# Mutating a minibinder against a DUF938 domain-containing protein

The target, a DUF938 domain-containing protein from Rhodobacterales: MERAPTSSHAARYSPDNSDSHADGRLVADVVARNGPPVIAALAPWLNGARGAALEIGSGTGQHAANFALAFPGLSWHASDPDPAHRRSADAWRVALRLPPCPARDVDASDSGWPDSVGDLAPLSCLLAMNVTHIAPPAVTEGIVAGAGRVLAPGGLLALYGPFSEPGRPLGDGNRTFDARLRADNPDWGLRDLAWIEELASTAGLARAAIVTMPADNRLILFRR

The starting minibinder, 63 residues long: MEEIEILSNKEYKEMLKTEDWQYVVELYSSGRFKNKKDVREAIAGVKNPLVLKILKNLLKYIN

Predicted starting complex, target first:
Amino acid sequence: MERAPTSSHAARYSPDNSDSHADGRLVADVVARNGPPVIAALAPWLNGARGAALEIGSGTGQHAANFALAFPGLSWHASDPDPAHRRSADAWRVALRLPPCPARDVDASDSGWPDSVGDLAPLSCLLAMNVTHIAPPAVTEGIVAGAGRVLAPGGLLALYGPFSEPGRPLGDGNRTFDARLRADNPDWGLRDLAWIEELASTAGLARAAIVTMPADNRLILFRR
Amino acid sequence: MEEIEILSNKEYKEMLKTEDWQYVVELYSSGRFKNKKDVREAIAGVKNPLVLKILKNLLKYIN
Repeated sequence: MERAPTSSHAARYSPDNSDSHADGRLVADVVARNGPPVIAALAPWLNGARGAALEIGSGTGQHAANFALAFPGLSWHASDPDPAHRRSADAWRVALRLPPCPARDVDASDSGWPDSVGDLAPLSCLLAMNVTHIAPPAVTEGIVAGAGRVLAPGGLLALYGPFSEPGRPLGDGNRTFDARLRADNPDWGLRDLAWIEELASTAGLARAAIVTMPADNRLILFRR
Repeated sequence: MEEIEILSNKEYKEMLKTEDWQYVVELYSSGRFKNKKDVREAIAGVKNPLVLKILKNLLKYIN
């Protein structure tokens, strides 16, 4: 089966061993491995939070459904521009016996995306997992600028993935990965944290924390 | 700004190779991370100290 990227986003970070269930769920075990550490890292920041949360680039939808279970005070909304991903996210909610919460059609590179989810605003949390480096810079710009528009005061922007950081050379794994991403699409690559901080500052967000994650990834947290 | 390290990069590499971690991932994928009871059951099912550190951090804050 062909694994080449076919959309405005690159193929989500989905391994070739995805299963397709009769109900339309897509399953990627590698994606699932990131969930528990991220929930553990987010819990202190989302403790007691209520309202809506939105995930940008939900992919298989495994995280949105599981995060809805882990943070039951939040209505956790999946989103993805790919309709197969949205169907998978909806199917995951059914499989985990959650109330229906249809996945949204959001392309974060579209400057109008915050308006398309205005019914959910103000959000308590906006999350993007493994999106920024497998997408053009416009997606990162859109996520961060949009976060400034859709988050409640005190709301959380969470970005998970590999990043380049000032004064810290990339480890061999991330350096090789970055090179492969750029070879696949010159607009892809690990985003620079200093650049993201400037975007966040412009959007009225302050960096709250950087949390170490598996595989030399980071969870970067900003607050409005 | 706060730099937070739950586990070091070396510790994560060690943890990811364990059967205990695979068990946690299986619980997650089946929706078994929704409350303190689920997390306590996960803790009871593992012995690896790095996996326990992750789970105990979660237990402090989960409903």

The site had two parts. The binder's second and fourth helices lay on a helical face formed by target residues 32 to 45 and 62 to 70. Next to it, the binder's N-terminal strand paired with the target strand around Ile210 and Thr212, with the binder's first helix close by.

All structures and binding effects here were computed, and none was measured. Each mutant was built on and compared with the parent, meaning the best design up to that point.

## Tyr28 to Leu

Tyr28, in the binder's second helix, sat among target Ala32, Gly35, Pro36, Ile39, Asn66 and Phe67 and hydrogen-bonded to His63. The Leu mutant showed a large loss in predicted affinity, and no reliable binding mode emerged. Leucine is hydrophobic but lacks the ring and hydroxyl, so it probably could not span this pocket.

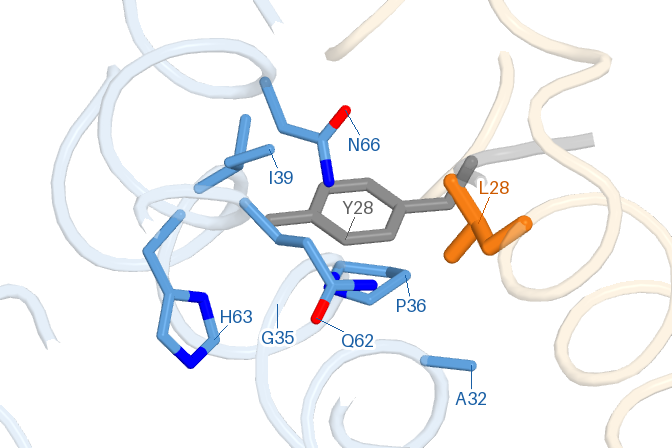
Tyr28 to Leu, with the old side chain in gray, the new one in orange and target residues, including Pro36, Ile39 and His63, in blue. Each close-up shows one of several predicted models, with close polar atoms joined by dashes; a bond that most other predictions lack is treated as absent in the text.

## Gln22 to Asp and Val25 to Ile

In the same binder helix, Gln22 had no consistent partner, while Val25 rested on target Ala32 and Arg33. On this prediction, the pair made binding stronger, and the mutant became the parent. Ile25 kept the valine's contacts and also reached target Pro36, while Asp22 had no regular contact in this model. The extra methyl group plausibly improved packing, but neither mutation was tested alone.

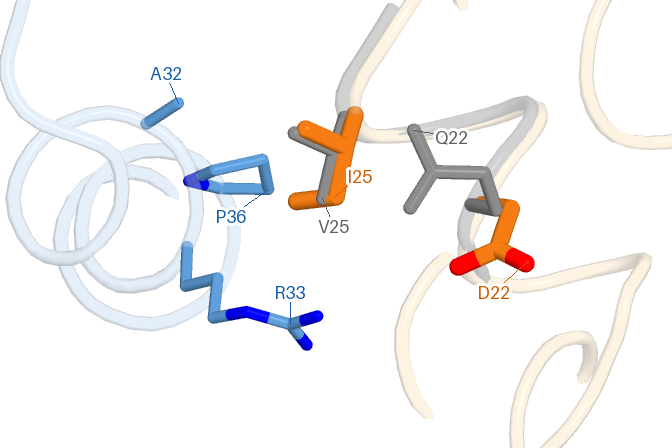
Val25 to Ile and Gln22 to Asp, with target Ala32, Arg33 and Pro36.

## Tyr12 to Val

Tyr12, in the binder's first helix, lay across target Thr212, Met213 and Pro214. The predicted effect of valine on affinity was severely detrimental. The binder could no longer be placed with confidence, perhaps because so short a side chain fell well short of the target strand.

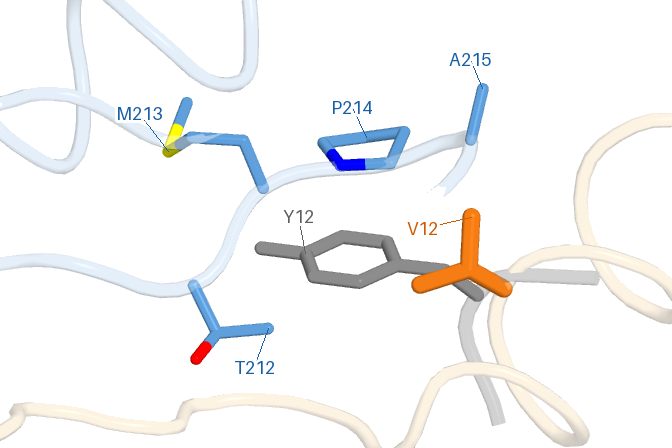
Tyr12 to Val, with target Thr212, Met213 and Pro214.

## Ser29 to Thr and Leu58 to Arg

Binder Ser29, in the second helix, grazed target Ala32, Trp92 and Leu96, and binder Leu58, in the fourth, pressed against target Ile39 and Ala40. With both mutations in place, the modelled binder engaged the target far worse than the parent did.

Thr29 only brushed target Asn66, and Arg58 did the same at Ile39 and Ala70. Binder Tyr12 and Phe33 also lost their packing against target Thr212 and Pro36, respectively. A long, charged side chain on a nonpolar patch was the likelier culprit, though Thr29 may have contributed.

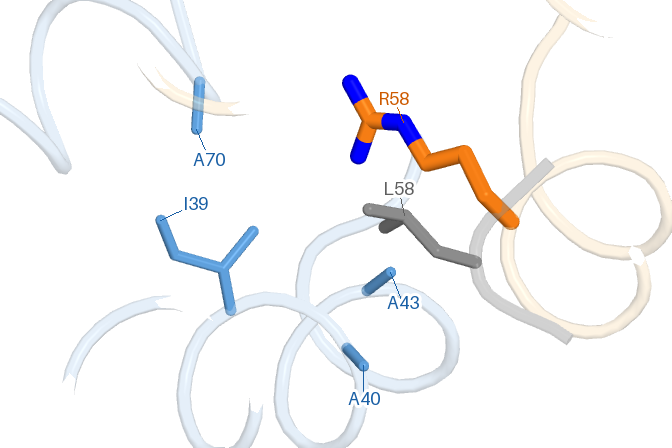
Leu58 to Arg, with target Ile39, Ala40, Ala43 and Ala70.

## Tyr28 to Thr

This mutant put a small, hydroxyl-bearing residue in place of the binder tyrosine that reached target His63. Its computed affinity fell steeply, and the complex had no dependable arrangement. Threonine presumably left the pocket unfilled and held its hydroxyl too near the backbone to substitute.

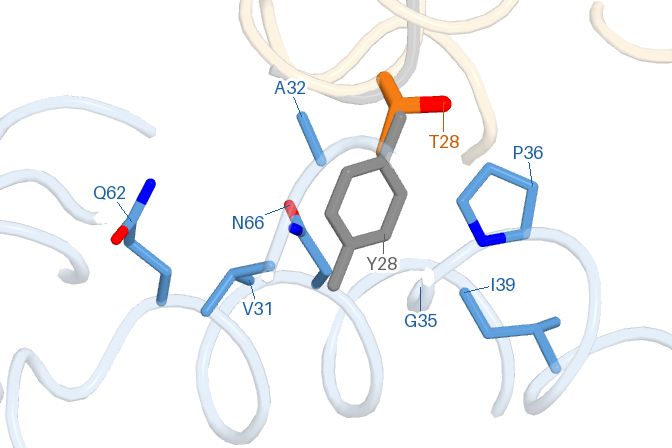
Tyr28 to Thr, with target Ala32, Pro36, Ile39 and Asn66.

## Phe33 to Leu and Asn63 to Ser

Phe33, in a binder loop, leaned on target Pro36 and Ile39, while the binder's C-terminal Asn63 skimmed target Asn47 and Pro72. Together the mutations were predicted to make binding much weaker. No trustworthy complex was left to inspect, so the loss could not be assigned to either one.

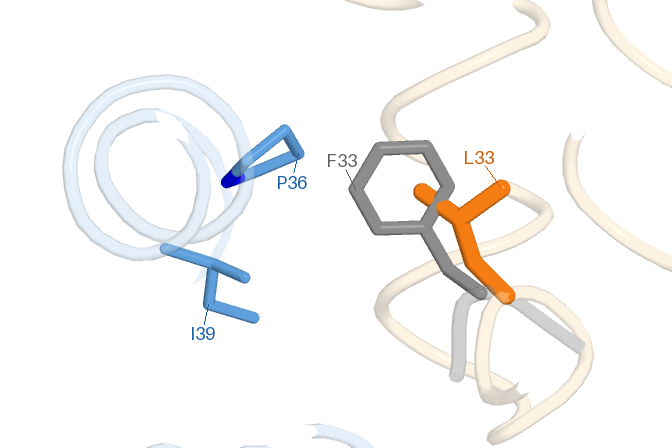
Phe33 to Leu, with target Pro36 and Ile39.

## Glu2 to Met and Phe33 to Gln

Glu2, in the binder's strand, shared a backbone hydrogen bond with target Ile210, and binder Phe33 again started against target Pro36 and Ile39. Essentially no effect on affinity was expected, and the parent was kept.

Met2 preserved that bond, added another to the backbone of target Ala208, and lay against Trp45 and Ala209. Binder Gln33 made only faint contact with target Ala70. A gain at the strand may have offset a loss at the loop, or both changes may have mattered little.

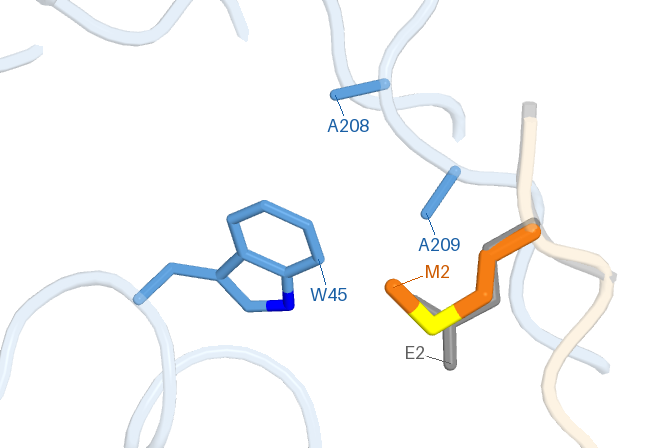
Glu2 to Met, with target Trp45, Ala208 and Ala209.

## Tyr28 to Lys

Here a long, flexible hydrogen-bond donor replaced the binder ring lodged between target Pro36, Ile39 and His63. With lysine in place, predicted engagement was far poorer than the parent's, and the binding mode was uncertain. Burying a charge is costly, but the missing aromatic ring and its distant hydroxyl would explain the Leu, Thr and Lys results alike.

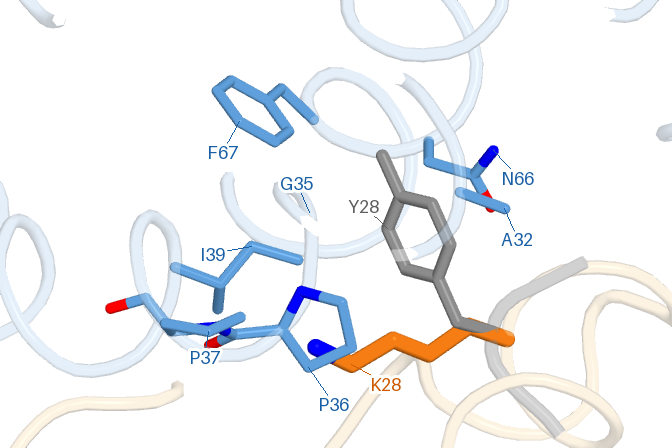
Tyr28 to Lys, laid onto the parent's pose, with target Pro36, Ile39, Asn66 and Phe67.

## Tyr12 to Met

Binder Tyr12, covering target Thr212 through Pro214, was exchanged for a flexible hydrophobic residue. This mutant showed a large loss in computed affinity. Met12 still reached target Met213 and Pro214 but gave up Thr212, suggesting that a narrow chain covered this surface less well than a flat ring.

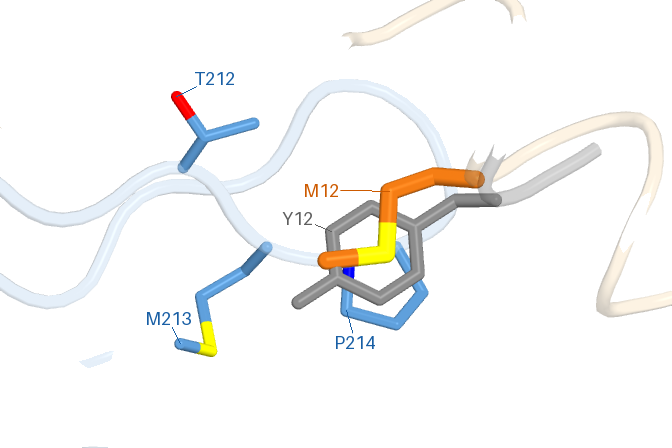
Tyr12 to Met, with target Thr212, Met213 and Pro214.

## Glu3 to Asp

Glu3, in the binder's strand, made glancing contact with target Arg168 and Ile210. By this prediction, shortening it strengthened binding, and Asp3 was carried forward. The new residue kept the negative charge and only grazed target Ile210, so these contacts did not explain the gain.

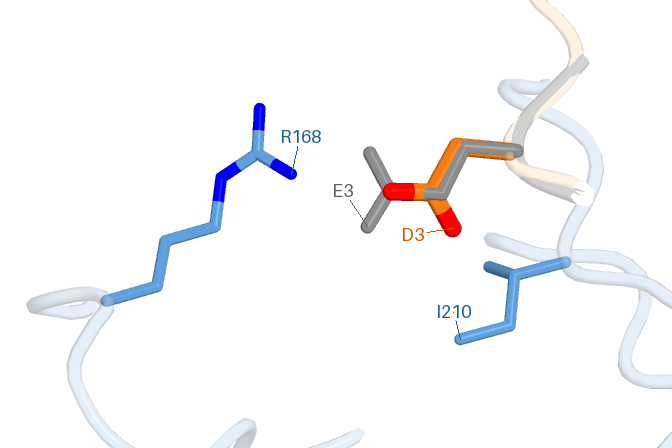
Glu3 to Asp, with target Arg168 and Ile210.

## Tyr61 to His

Tyr61, in the binder's fourth helix, rested on target Ala43 and Pro44. The expected effect of histidine on affinity was detrimental, so tyrosine stayed. His61 kept both contacts and added a backbone hydrogen bond to target Asn47. Its smaller, more polar ring may simply have been a poorer match for the nonpolar patch.

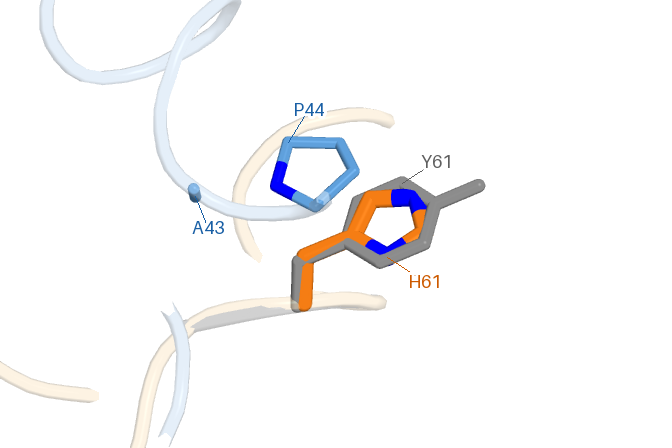
Tyr61 to His, with target Ala43 and Pro44.

## Tyr12 to Met on the Asp3 parent

In this parent, binder Tyr12 covered target Thr212 through Pro214 and also hydrogen-bonded to the Thr212 backbone. With methionine there, modelled engagement was again far worse, this time without a well-defined complex. Methionine cannot donate that bond, but it had also lost to a parent without the bond, so ring packing probably mattered too.

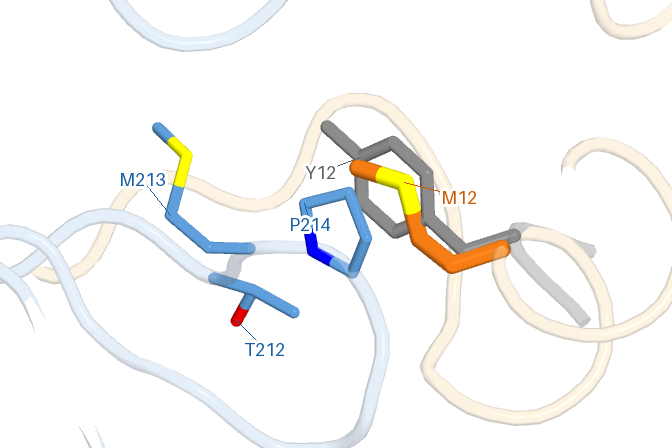
Tyr12 to Met, beside target Thr212, Met213 and Pro214.

## Leu16 to Asp

Leu16, in the binder's first helix, lay against target Pro214. The Asp mutant showed a large gain in predicted affinity and became the parent.

Asp16 traded that contact for a salt bridge and a backbone hydrogen bond with target Arg33. Elsewhere, binder Glu2 lost a backbone hydrogen bond that the previous parent had made to target Ala208. Pairing with the arginine's positive charge apparently outweighed both losses.

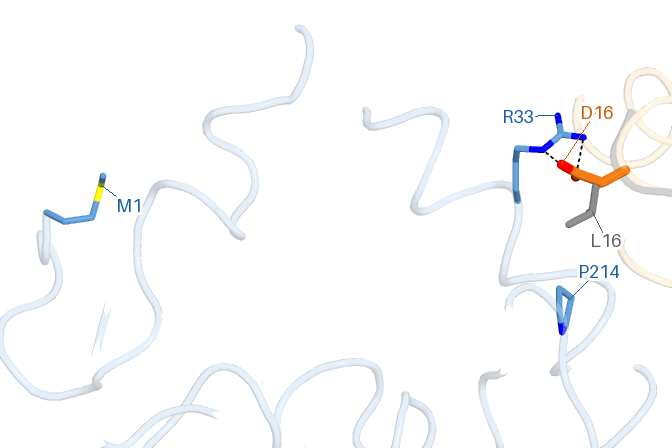
Leu16 to Asp, with target Arg33 and Pro214.

## Ile54 to Phe

Ile54, in the binder's fourth helix, only just reached target Ala40. Phenylalanine was predicted to make binding stronger and was kept. Its ring settled against target Pro36, Pro37 and Ala40, probably filling space that isoleucine had left open. Aromatic faces often pack well against proline rings.

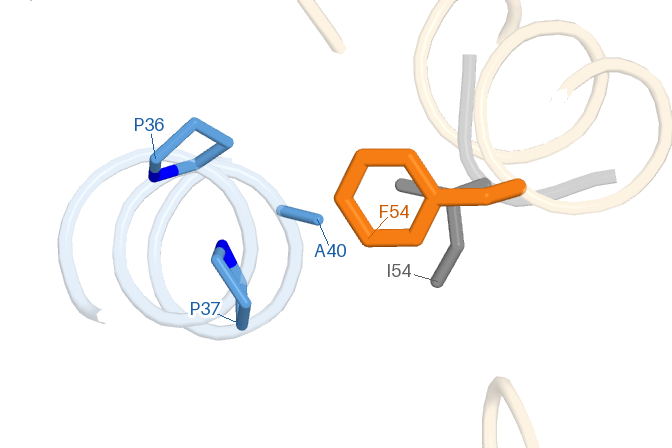
Ile54 to Phe, with target Pro36, Pro37 and Ala40.

## Met1 to Pro

The binder's N-terminal Met1 lay against target Arg207. No appreciable effect on affinity was predicted for proline, so the parent stood. Pro1 kept the same contact, and binder Asn9 gained packing against target Asp216. This terminal contact seemed to be served about equally by either side chain.

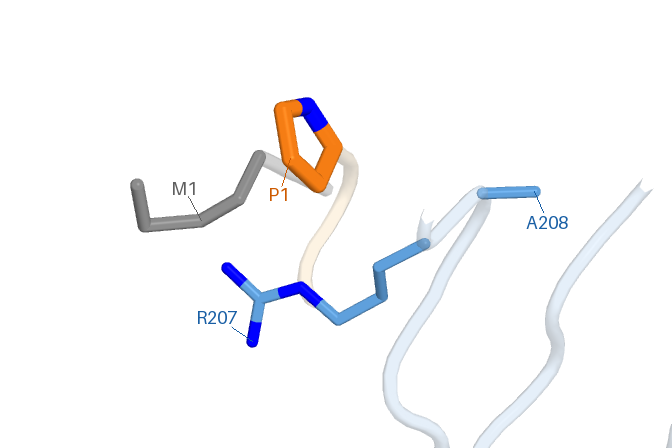
Met1 to Pro, with target Arg207 and Ala208.

## The resulting design

The best-ranked design of the series: MEDIEILSNKEYKEMDKTEDWDYVIELYSSGRFKNKKDVREAIAGVKNPLVLKFLKNLLKYIN

It carried Glu3 to Asp, Leu16 to Asp, Gln22 to Asp, Val25 to Ile and Ile54 to Phe. Its predicted binding was far better than the starting design's, with a confidently modelled interface. In this complex, binder Asp3 formed a salt bridge with target Arg218, and binder Asp22 joined Asp16 at target Arg33. The Asp3 and Asp22 bridges were not seen when those mutations were introduced, so they offered only tentative explanations for the earlier gains.

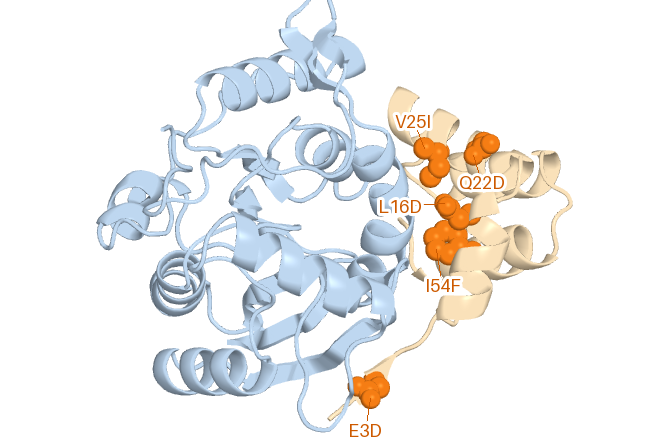
The whole final complex, with the target in pale blue, the binder in pale orange and side chains that differ from the start as orange spheres.

## What this target wants from a binder

The predictions favored tyrosine at two binder anchors: position 28, in the helical pocket reaching target His63, and position 12, across target Thr212 to Pro214. Backbone pairing through binder residues 2 and 4 persisted in the best design.

On the target's proline- and alanine-rich face, they favored bulky, largely nonpolar binder side chains: Phe54 and Tyr61, plus Ile25 and Leu58, for which the evidence came only from double mutants. Near the target's arginines they favored aspartate, most clearly at binder position 16 facing target Arg33, also at position 3, and possibly at 22.

They disfavored nonaromatic replacements at either anchor, histidine at binder position 61 and, less certainly, a charge at 58. Binder position 1 tolerated proline, while the separate effects of positions 2, 29, 33 and 63 remained unresolved.